A binder for the Fe(2+) transporter FeoB from Chloroflexota faces a mixed surface. The site's helices and loops set leucines and tyrosines beside glutamates and arginines, so a partner has to cover nonpolar patches while accommodating charges that are costly to take out of water.

Target sequence: MSDCILALAGNPNVGKSTIFNALTGMRQHIGNWPGKTVERKEGHVQVSGRTMTLVDLPGTYSLAARSLEEQIARDFIVRSQPKAVINVLDAANLERNLYLTAQLLETGARLILVLNMADVATSRGLVLNPHALSDELGCPAITMAASKGQGLAELRAALQGL

Starting design, a helical minibinder of 68 residues: MSLLERLMHKLIALVDAMKAGNMTEEEDEEEDEELVEEIADFFSPEQLKRLQKKRKKLGRERRRRARQ

Here is the predicted structure of the unmutated complex.
Amino acid sequence: MSDCILALAGNPNVGKSTIFNALTGMRQHIGNWPGKTVERKEGHVQVSGRTMTLVDLPGTYSLAARSLEEQIARDFIVRSQPKAVINVLDAANLERNLYLTAQLLETGARLILVLNMADVATSRGLVLNPHALSDELGCPAITMAASKGQGLAELRAALQGL
Amino acid sequence: MSLLERLMHKLIALVDAMKAGNMTEEEDEEEDEELVEEIADFFSPEQLKRLQKKRKKLGRERRRRARQ
């Protein structure tokens, strides 16, 4: 079991990099996935006095393994069995983002949901209900506006429960 | 009747509850078309029809409540 590994997953362009940088404090190692030309980024996160490795998965819309990025993301989750997968979602486009979430749940992974861009979603008239998502899916759900520095404390609190 | 389809039905209902009551039928149809294009390769035509029927039913109910 990879008790020291966290994965960061989500669709392309959901603010995943902003959350990665906030969690890791800009100290990161960049390489390639084994045998691939796809960039692999990882860094460290302090969780309850432990140092955990956060691995930034390629952005994907599914885990169908039809593209190289999908294959990398699916293989990592299934093979490495990270302690948790932080699933970053664009709160203004939840249905599209939740398709990947459903596939992540199907793998048996422990999820923490981040409803990012909550400010955009609210400005469009959506009434976000992370509690209802958390209750239905059995995993924590947090709202964030990461570009505005909002929600990081809540995300760190959810990580402490690991 | 896959586990993934069942989960998507639940998620669609949860997301619909978050939508503004003043969304028009045209806005709902536009979102439905966009969603179908993105997921068409992952579900059979029959699964897609069932998901679309659920979305349309929920949208009609939401708009009905908003008029009252």
């Amino acid at each position: 079991m990879s008790d020291c590994i966290l994965a960061l997953a989500g669709n392309p362009n959901v603010g995943k990099s902003t959350i990665f940088n906030a969690l890791t404090g800009m100290r990161q190692h960049i390489g390639n996935w084994p045998g691939k030309t796809v960039e692999r980024k990882e860094g460290h996160v302090q969780v309850s006095g432990r140092t955990m490795t956060l691995v930034d998965l390629p952005g994907t819309y599914s885990l169908a393994a039809r593209s190289l990025e999908e294959q990398i993301a699916r293989d990592f989750i299934v093979r490495s069995q990270p302690k948790a997968v932080i699933n970053v979602l664009d709160a203004a486009n939840l249905e599209r983002n939740l398709y990947l979430t459903a596939q992540l749940l199907e793998t048996g992974a422990r999820l923490i949901l981040v409803l990012n861009m909550a400010d955009v979603a609210t400005s469009r008239g959506l009434v976000l209900n992370p509690h209802a998502l958390s209750d239905e899916l059995g995993c924590p759900a947090i709202t964030m506006a990461a570009s505005k520095g909002q929600g990081l404390a809540e995300l760190r609190a959810a990580l402490q429960g690991l | 009747m896959s586990l993934l389809e069942r989960l998507m039905h639940k998620l669609i209902a949860l997301v619909d509850a978050m939508k503004a009551g003043n969304m028009t039928e045209e806005e709902d149809e536009e979102e439905d078309e966009e969603l179908v294009e993105e997921i068409a390769d992952f579900f059979s035509p029959e699964q897609l029809k069932r998901l679309q029927k659920k979305r349309k039913k929920l949208g009609r109910e939401r708009r009905r409540r908003a008029r009252q």

All structures and effects on binding here are a model's predictions, plausible perhaps, but not measured. Each step makes one mutation in the best binder so far, called the reference.

## Step 1: D41P

Asp41, in binder helix 2, forms a salt bridge and a backbone hydrogen bond with target Arg66. Is D41P a favourable change for binding?

Prediction: It is neutral, and the reference stays. Proline loses both bonds but rests against Arg66, which may compensate.

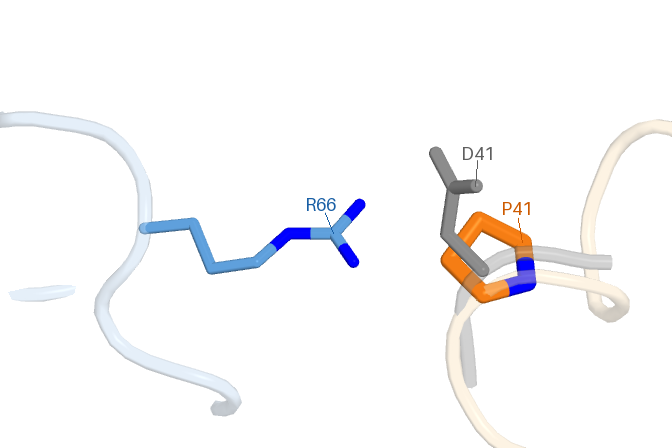
D41P beside target Arg66, with the old side chain in gray, the new in orange and the target residue in blue. Throughout, dashed lines are the polar contacts of just the one model drawn; some don't hold up in repeat predictions, and the text doesn't count them.

## Step 2: L11M

Leu11, in binder helix 1, lies against target Leu98 and Leu137. Can L11M be regarded as beneficial?

Prediction: No, it is inconsequential, and Leu11 stays. Methionine keeps both contacts and adds target Thr101 and Ala102. One nonpolar side chain seems to serve as well as the other.

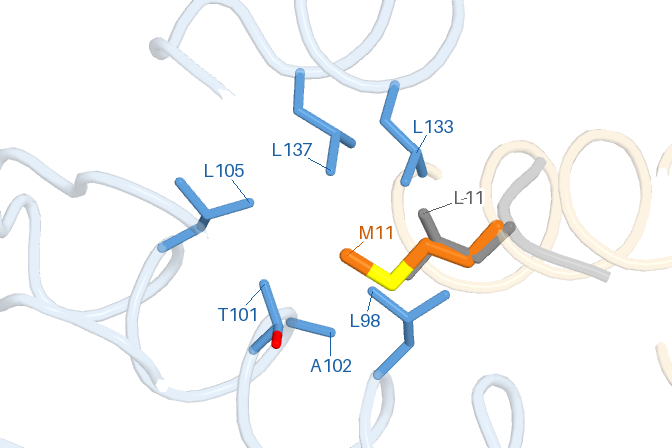
L11M among target Leu98, Thr101, Ala102 and Leu137.

## Step 3: I12K

Ile12, in binder helix 1, only grazes target Glu95. Is the I12K variant expected to bind more tightly than the reference?

Prediction: No, modelled binding is weaker, and Ile12 stays. The complex cannot be modelled with confidence, so no contacts explain the loss. A nearby glutamate apparently does not guarantee that a lysine helps.

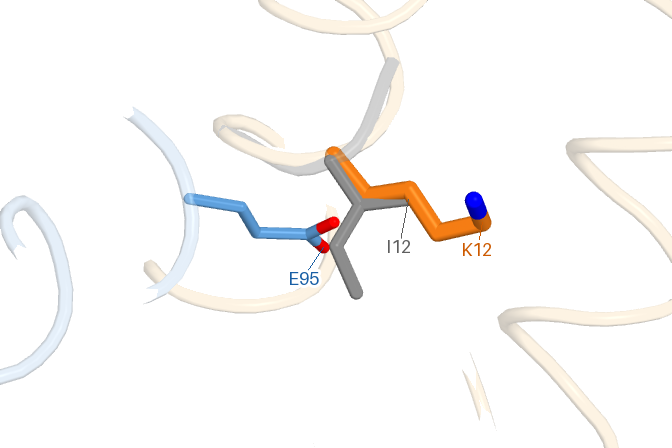
I12K near target Glu95.

## Step 4: I39M

Ile39, in binder helix 2, brushes target Tyr99. Does I39M enhance predicted binding?

Prediction: Yes, it is enhanced, and I39M is carried forward. Met39 has no persistent contact with the target, though binder Ala20 now meets target Gly125. The contacts leave the gain largely unexplained, and the effect may be indirect.

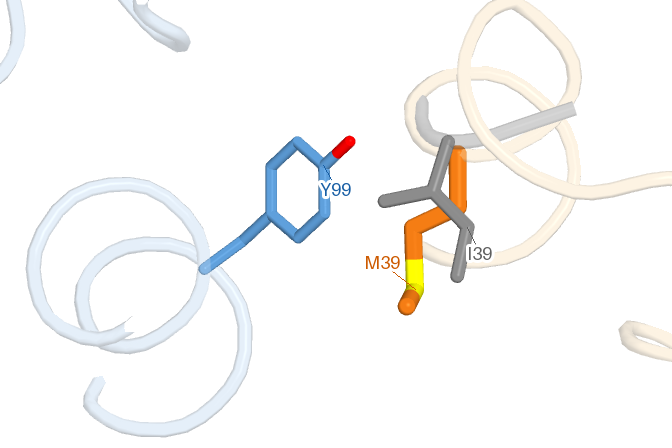
I39M near target Tyr99.

## Step 5: E38D

Glu38, in binder helix 2, lies along target Arg96 and forms a salt bridge with it. Is it true that E38D is predicted to bind more poorly than the reference?

Prediction: No, computed binding is comparable, and the reference stands. The shorter aspartate keeps the bridge but loses the packing, and binder Asp41 loses its backbone hydrogen bond to target Arg66. Neither loss appears costly.

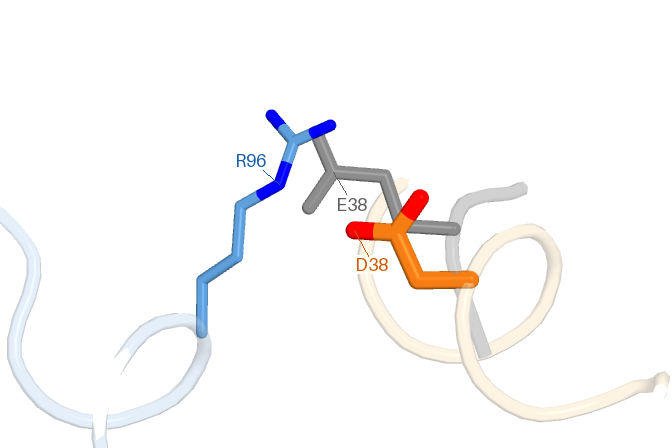
E38D beside target Arg96.

## Step 6: F42T

Phe42, in binder helix 2, sits against target Ser62 and Tyr99. Could F42T be a favourable change?

Prediction: Yes, it is favourable and joins the reference. Thr42 forms a hydrogen bond with Tyr99. Binder Glu38 reaches target Tyr61, Asp41 trades its backbone bond to target Arg66 for packing and a salt bridge, and helix 1 loses some contact. A small polar side chain may suit the tyrosine's hydroxyl and let helix 2 settle better.

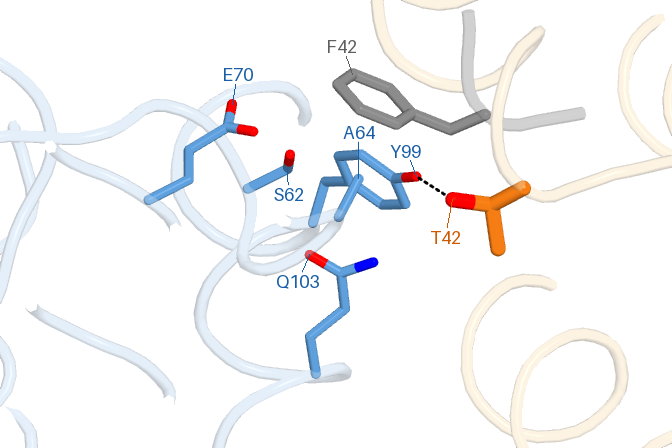
F42T among target Ser62, Ala64, Glu70, Tyr99 and Gln103.

## Step 7: R55N

Arg55, in binder helix 3, forms a salt bridge with target Glu95. Can R55N be regarded as beneficial for engaging the target?

Prediction: No, it is highly detrimental, and Arg55 stays. No reliable arrangement of the complex emerges. Asparagine, short and uncharged, presumably cannot replace arginine as a partner for Glu95.

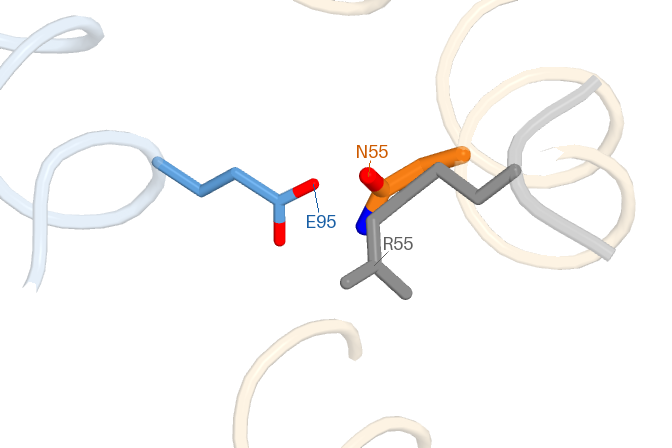
R55N near target Glu95.

## Step 8: K10H

Lys10, in binder helix 1, rests on target Glu136 and pairs with its charge. Is K10H expected to bind more tightly than the reference?

Prediction: No, modelled binding is weaker, so Lys10 remains. Histidine still touches Glu136, but a hydrogen bond replaces the salt bridge. Being mostly uncharged at neutral pH, it probably attracts the carboxylate less.

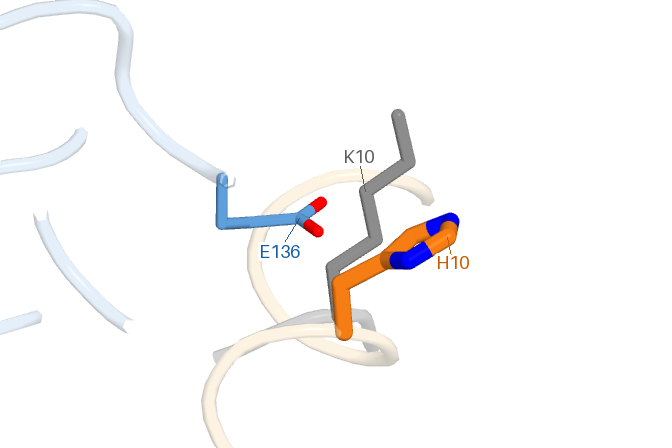
K10H beside target Glu136.

## Step 9: K19L

Lys19, in the binder loop after helix 1, forms a salt bridge with target Glu95. Is predicted binding enhanced by K19L?

Prediction: No, it is greatly diminished, and Lys19 stays. Leucine loses the bridge and only skims target Leu126. Binder Ile12 now meets Glu95, and binder Asn22 replaces Ala20 against target Gly125. The likely cost is that leucine offers Glu95 nothing polar and gains little packing in return.

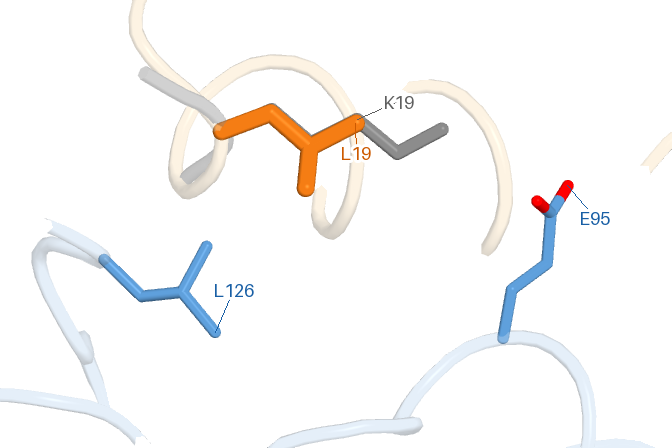
K19L near target Glu95 and Leu126.

## Step 10: E38L

Binder Glu38, in helix 2, now touches target Tyr61, Arg96 and Tyr99, with salt bridges to target Arg66 and Arg96. Would one be correct to expect poorer binding from E38L?

Prediction: No, it is computed to bind more strongly and becomes the reference. Leucine gives up the bridges but keeps the same packing partners. Tyrosine rings and an arginine's hydrocarbon stem probably make a better setting for a nonpolar group than for either acid tried here.

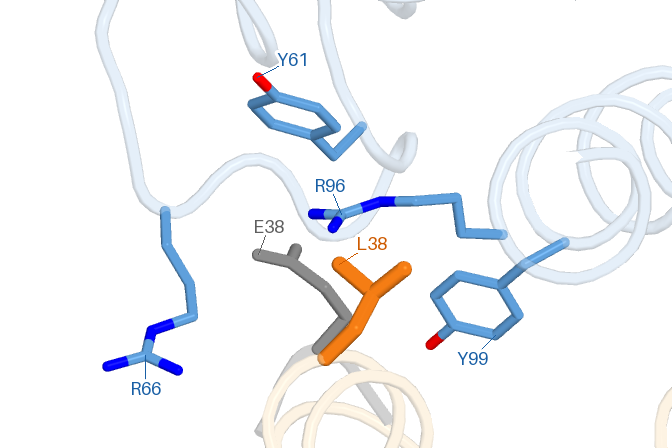
E38L among target Tyr61, Arg66, Arg96 and Tyr99.

## Step 11: R55Y

Binder Arg55 reaches from helix 3 to pair with target Glu95. Is R55Y a favourable change?

Prediction: No, it is unfavourable and is dropped. Tyrosine leans on Glu95 without a salt bridge, and binder Leu14 loses target Ala132. Together with R55N, this suggests that the positive charge matters and bulk cannot fully replace it.

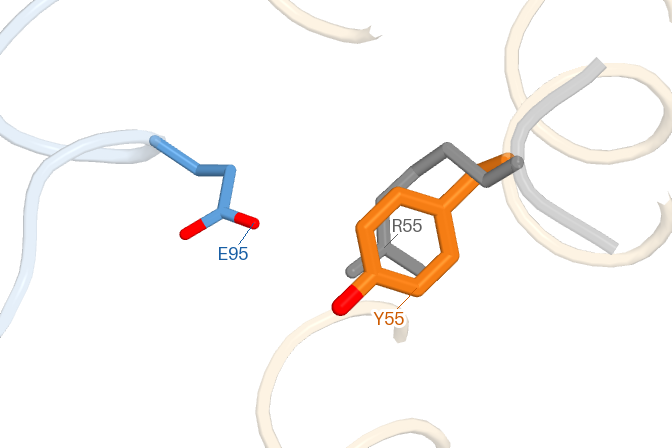
R55Y beside target Glu95.

## Step 12: V15R

Val15, in binder helix 1, nestles against target Leu94 and Glu95. Can V15R be counted as beneficial?

Prediction: No, it is strongly detrimental, and Val15 stays. Arginine touches the same residues, while binder Leu3 and Leu4 gain target Glu106 and binder Met8 gains target Ala102. These contacts do not explain the loss, but a long, charged side chain may crowd the spot and shift the helix.

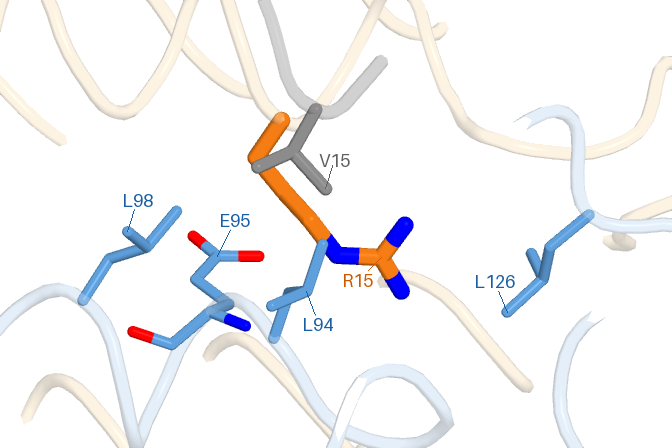
V15R among target Leu94, Glu95, Leu98 and Leu126.

## Step 13: K19H

In the binder loop, Lys19 pairs with target Glu95 and now also touches target Leu126. Is K19H predicted to bind more tightly than the reference?

Prediction: No, modelled binding is essentially unchanged, and Lys19 is retained. Histidine keeps Leu126 but loses the bridge, while binder Phe43 meets target Tyr99. The bridge seems dispensable here, so its loss alone may not explain K19L, which was tried on an earlier reference.

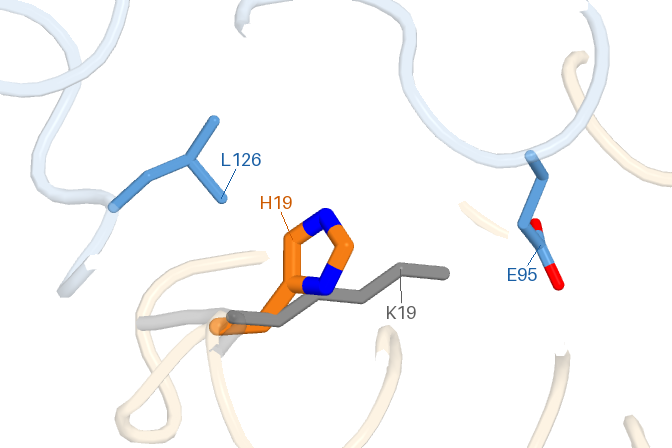
K19H near target Glu95 and Leu126.

## Step 14: A20P

Ala20, in the same binder loop, touches target Gly125. Does A20P enhance predicted binding?

Prediction: Yes, it is enhanced, and A20P enters the reference. Proline covers both Gly125 and target Leu126, while binder Leu4, Leu7 and Phe43 gain target Glu106, Leu137 and Tyr99, respectively. Its ring probably adds nonpolar surface and stiffens the loop in a suitable shape.

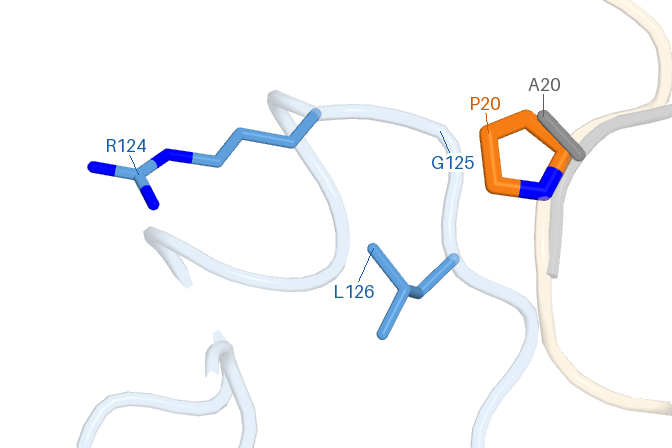
A20P beside target Arg124, Gly125 and Leu126.

## Step 15: L11V

Binder Leu11 still lies between helix 1 and target Leu98 and Leu137. Is it true that L11V is expected to bind more poorly than the reference?

Prediction: No, computed binding is comparable, and Leu11 remains. Valine keeps Leu98 and exchanges Leu137 for target Glu95, as other contacts along helix 1 rearrange. As with methionine, the position seems tolerant of different nonpolar shapes.

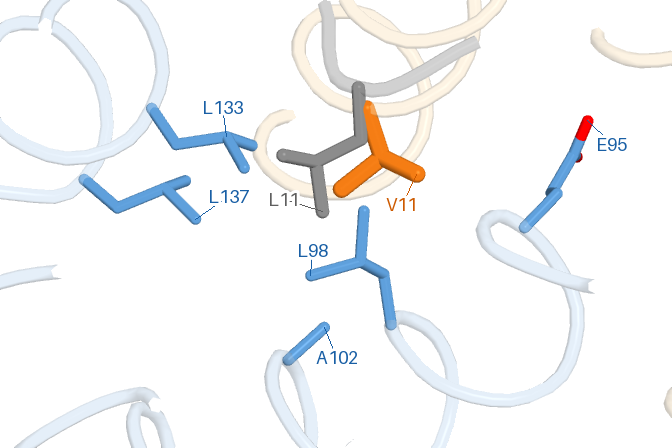
L11V among target Glu95, Leu98 and Leu137.

## Step 16: M8F

Met8, in binder helix 1, rests on target Tyr99. Would M8F be a favourable change?

Prediction: No, it is unfavourable, and Met8 stays. Phenylalanine also touches Tyr99. Binder Asp41 loses target Ser62 and Ala64, moves clear of target Glu70 and pairs with target Arg66. The rigid ring may disturb the fit around Tyr99, though these mixed changes do not settle the cause.

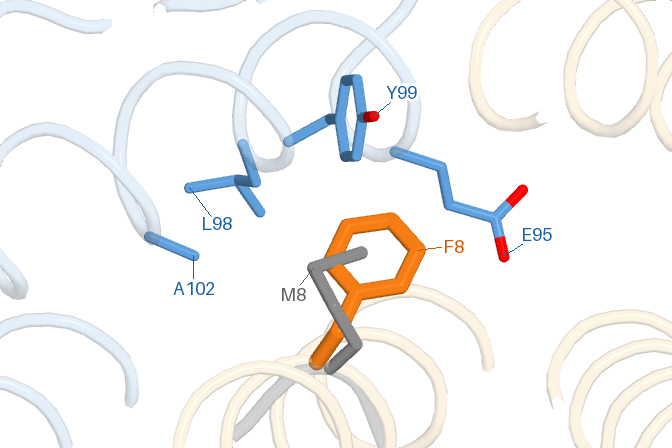
M8F among target Glu95, Leu98, Tyr99 and Ala102.

## Step 17: I12F

Binder Ile12, in helix 1, has only glancing contact with target Glu95. Can I12F be regarded as beneficial?

Prediction: No, it is inconsequential and is not kept. Phenylalanine makes fuller contact with Glu95, but a nonpolar ring presumably gains little from a charged neighbour.

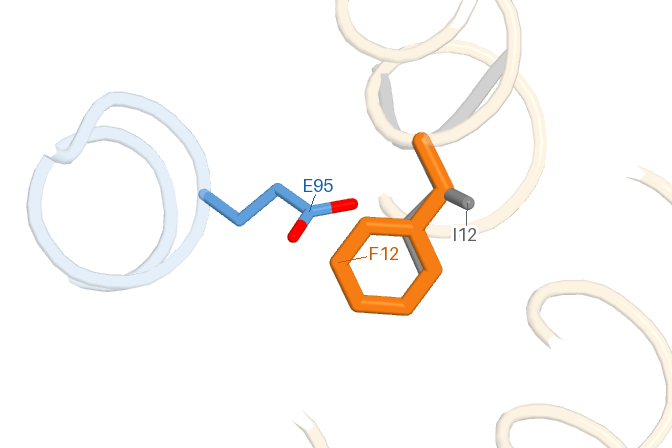
I12F beside target Glu95.

## Step 18: K19Y

Lys19, in the binder loop, forms its salt bridge with target Glu95. Is K19Y expected to bind more tightly than the reference?

Prediction: No, modelled binding is essentially unchanged, and the reference stands. Tyrosine lies against Glu95 and hydrogen bonds to it. Binder Glu31 pairs with target Arg96, and binder Leu7 loses target Leu137. Lysine, histidine and tyrosine all carry a polar group, which may be what separates them from leucine.

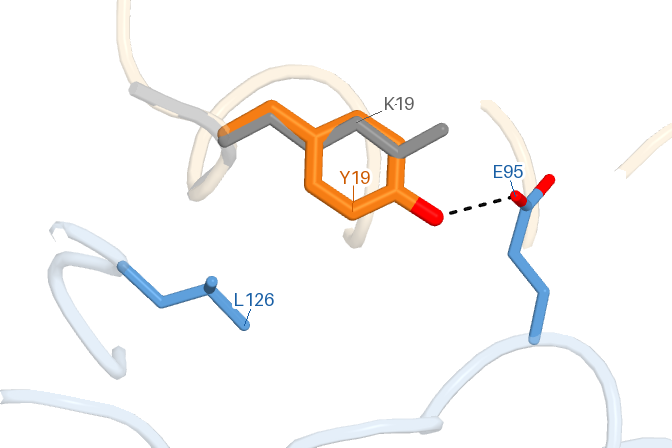
K19Y near target Glu95 and Leu126.

## Which design ranks highest?

The A20P/E38L/I39M/F42T variant is predicted to bind far better than the starting design, and its interface is modelled with confidence.

Its sequence: MSLLERLMHKLIALVDAMKPGNMTEEEDEEEDEELVELMADTFSPEQLKRLQKKRKKLGRERRRRARQ

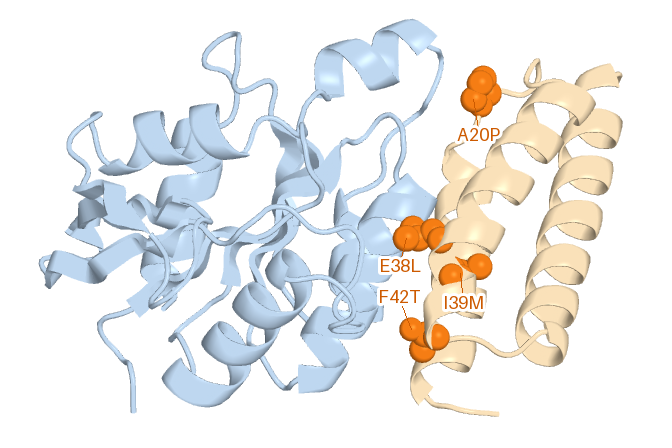
The whole complex, with the target in pale blue, the binder in pale orange and the A20P/E38L/I39M/F42T side chains as orange spheres.

## What does this target want from a binder?

The predictions favour a nonpolar face on binder helix 1, made of Leu4, Leu7, Met8, Leu11, Leu14, Val15 and Met18, the last also sharing a backbone hydrogen bond with target Val127. Position 11 accepts leucine, methionine or valine, and position 12 isoleucine or phenylalanine.

They favour positive charges at binder positions 10 and 55, facing target Glu136 and Glu95. In the binder loop, they prefer a side chain capable of hydrogen bonding at 19 and proline over alanine at 20. Around target Tyr99, they favour leucine over an acid at binder position 38, methionine at 39, which touches the tyrosine in the final model, and a small, polar threonine at 42.

The binder changes to avoid, by these predictions, are above all arginine at 15, leucine at 19 and asparagine at 55, followed by phenylalanine at 8, histidine at 10, lysine at 12 and tyrosine at 55.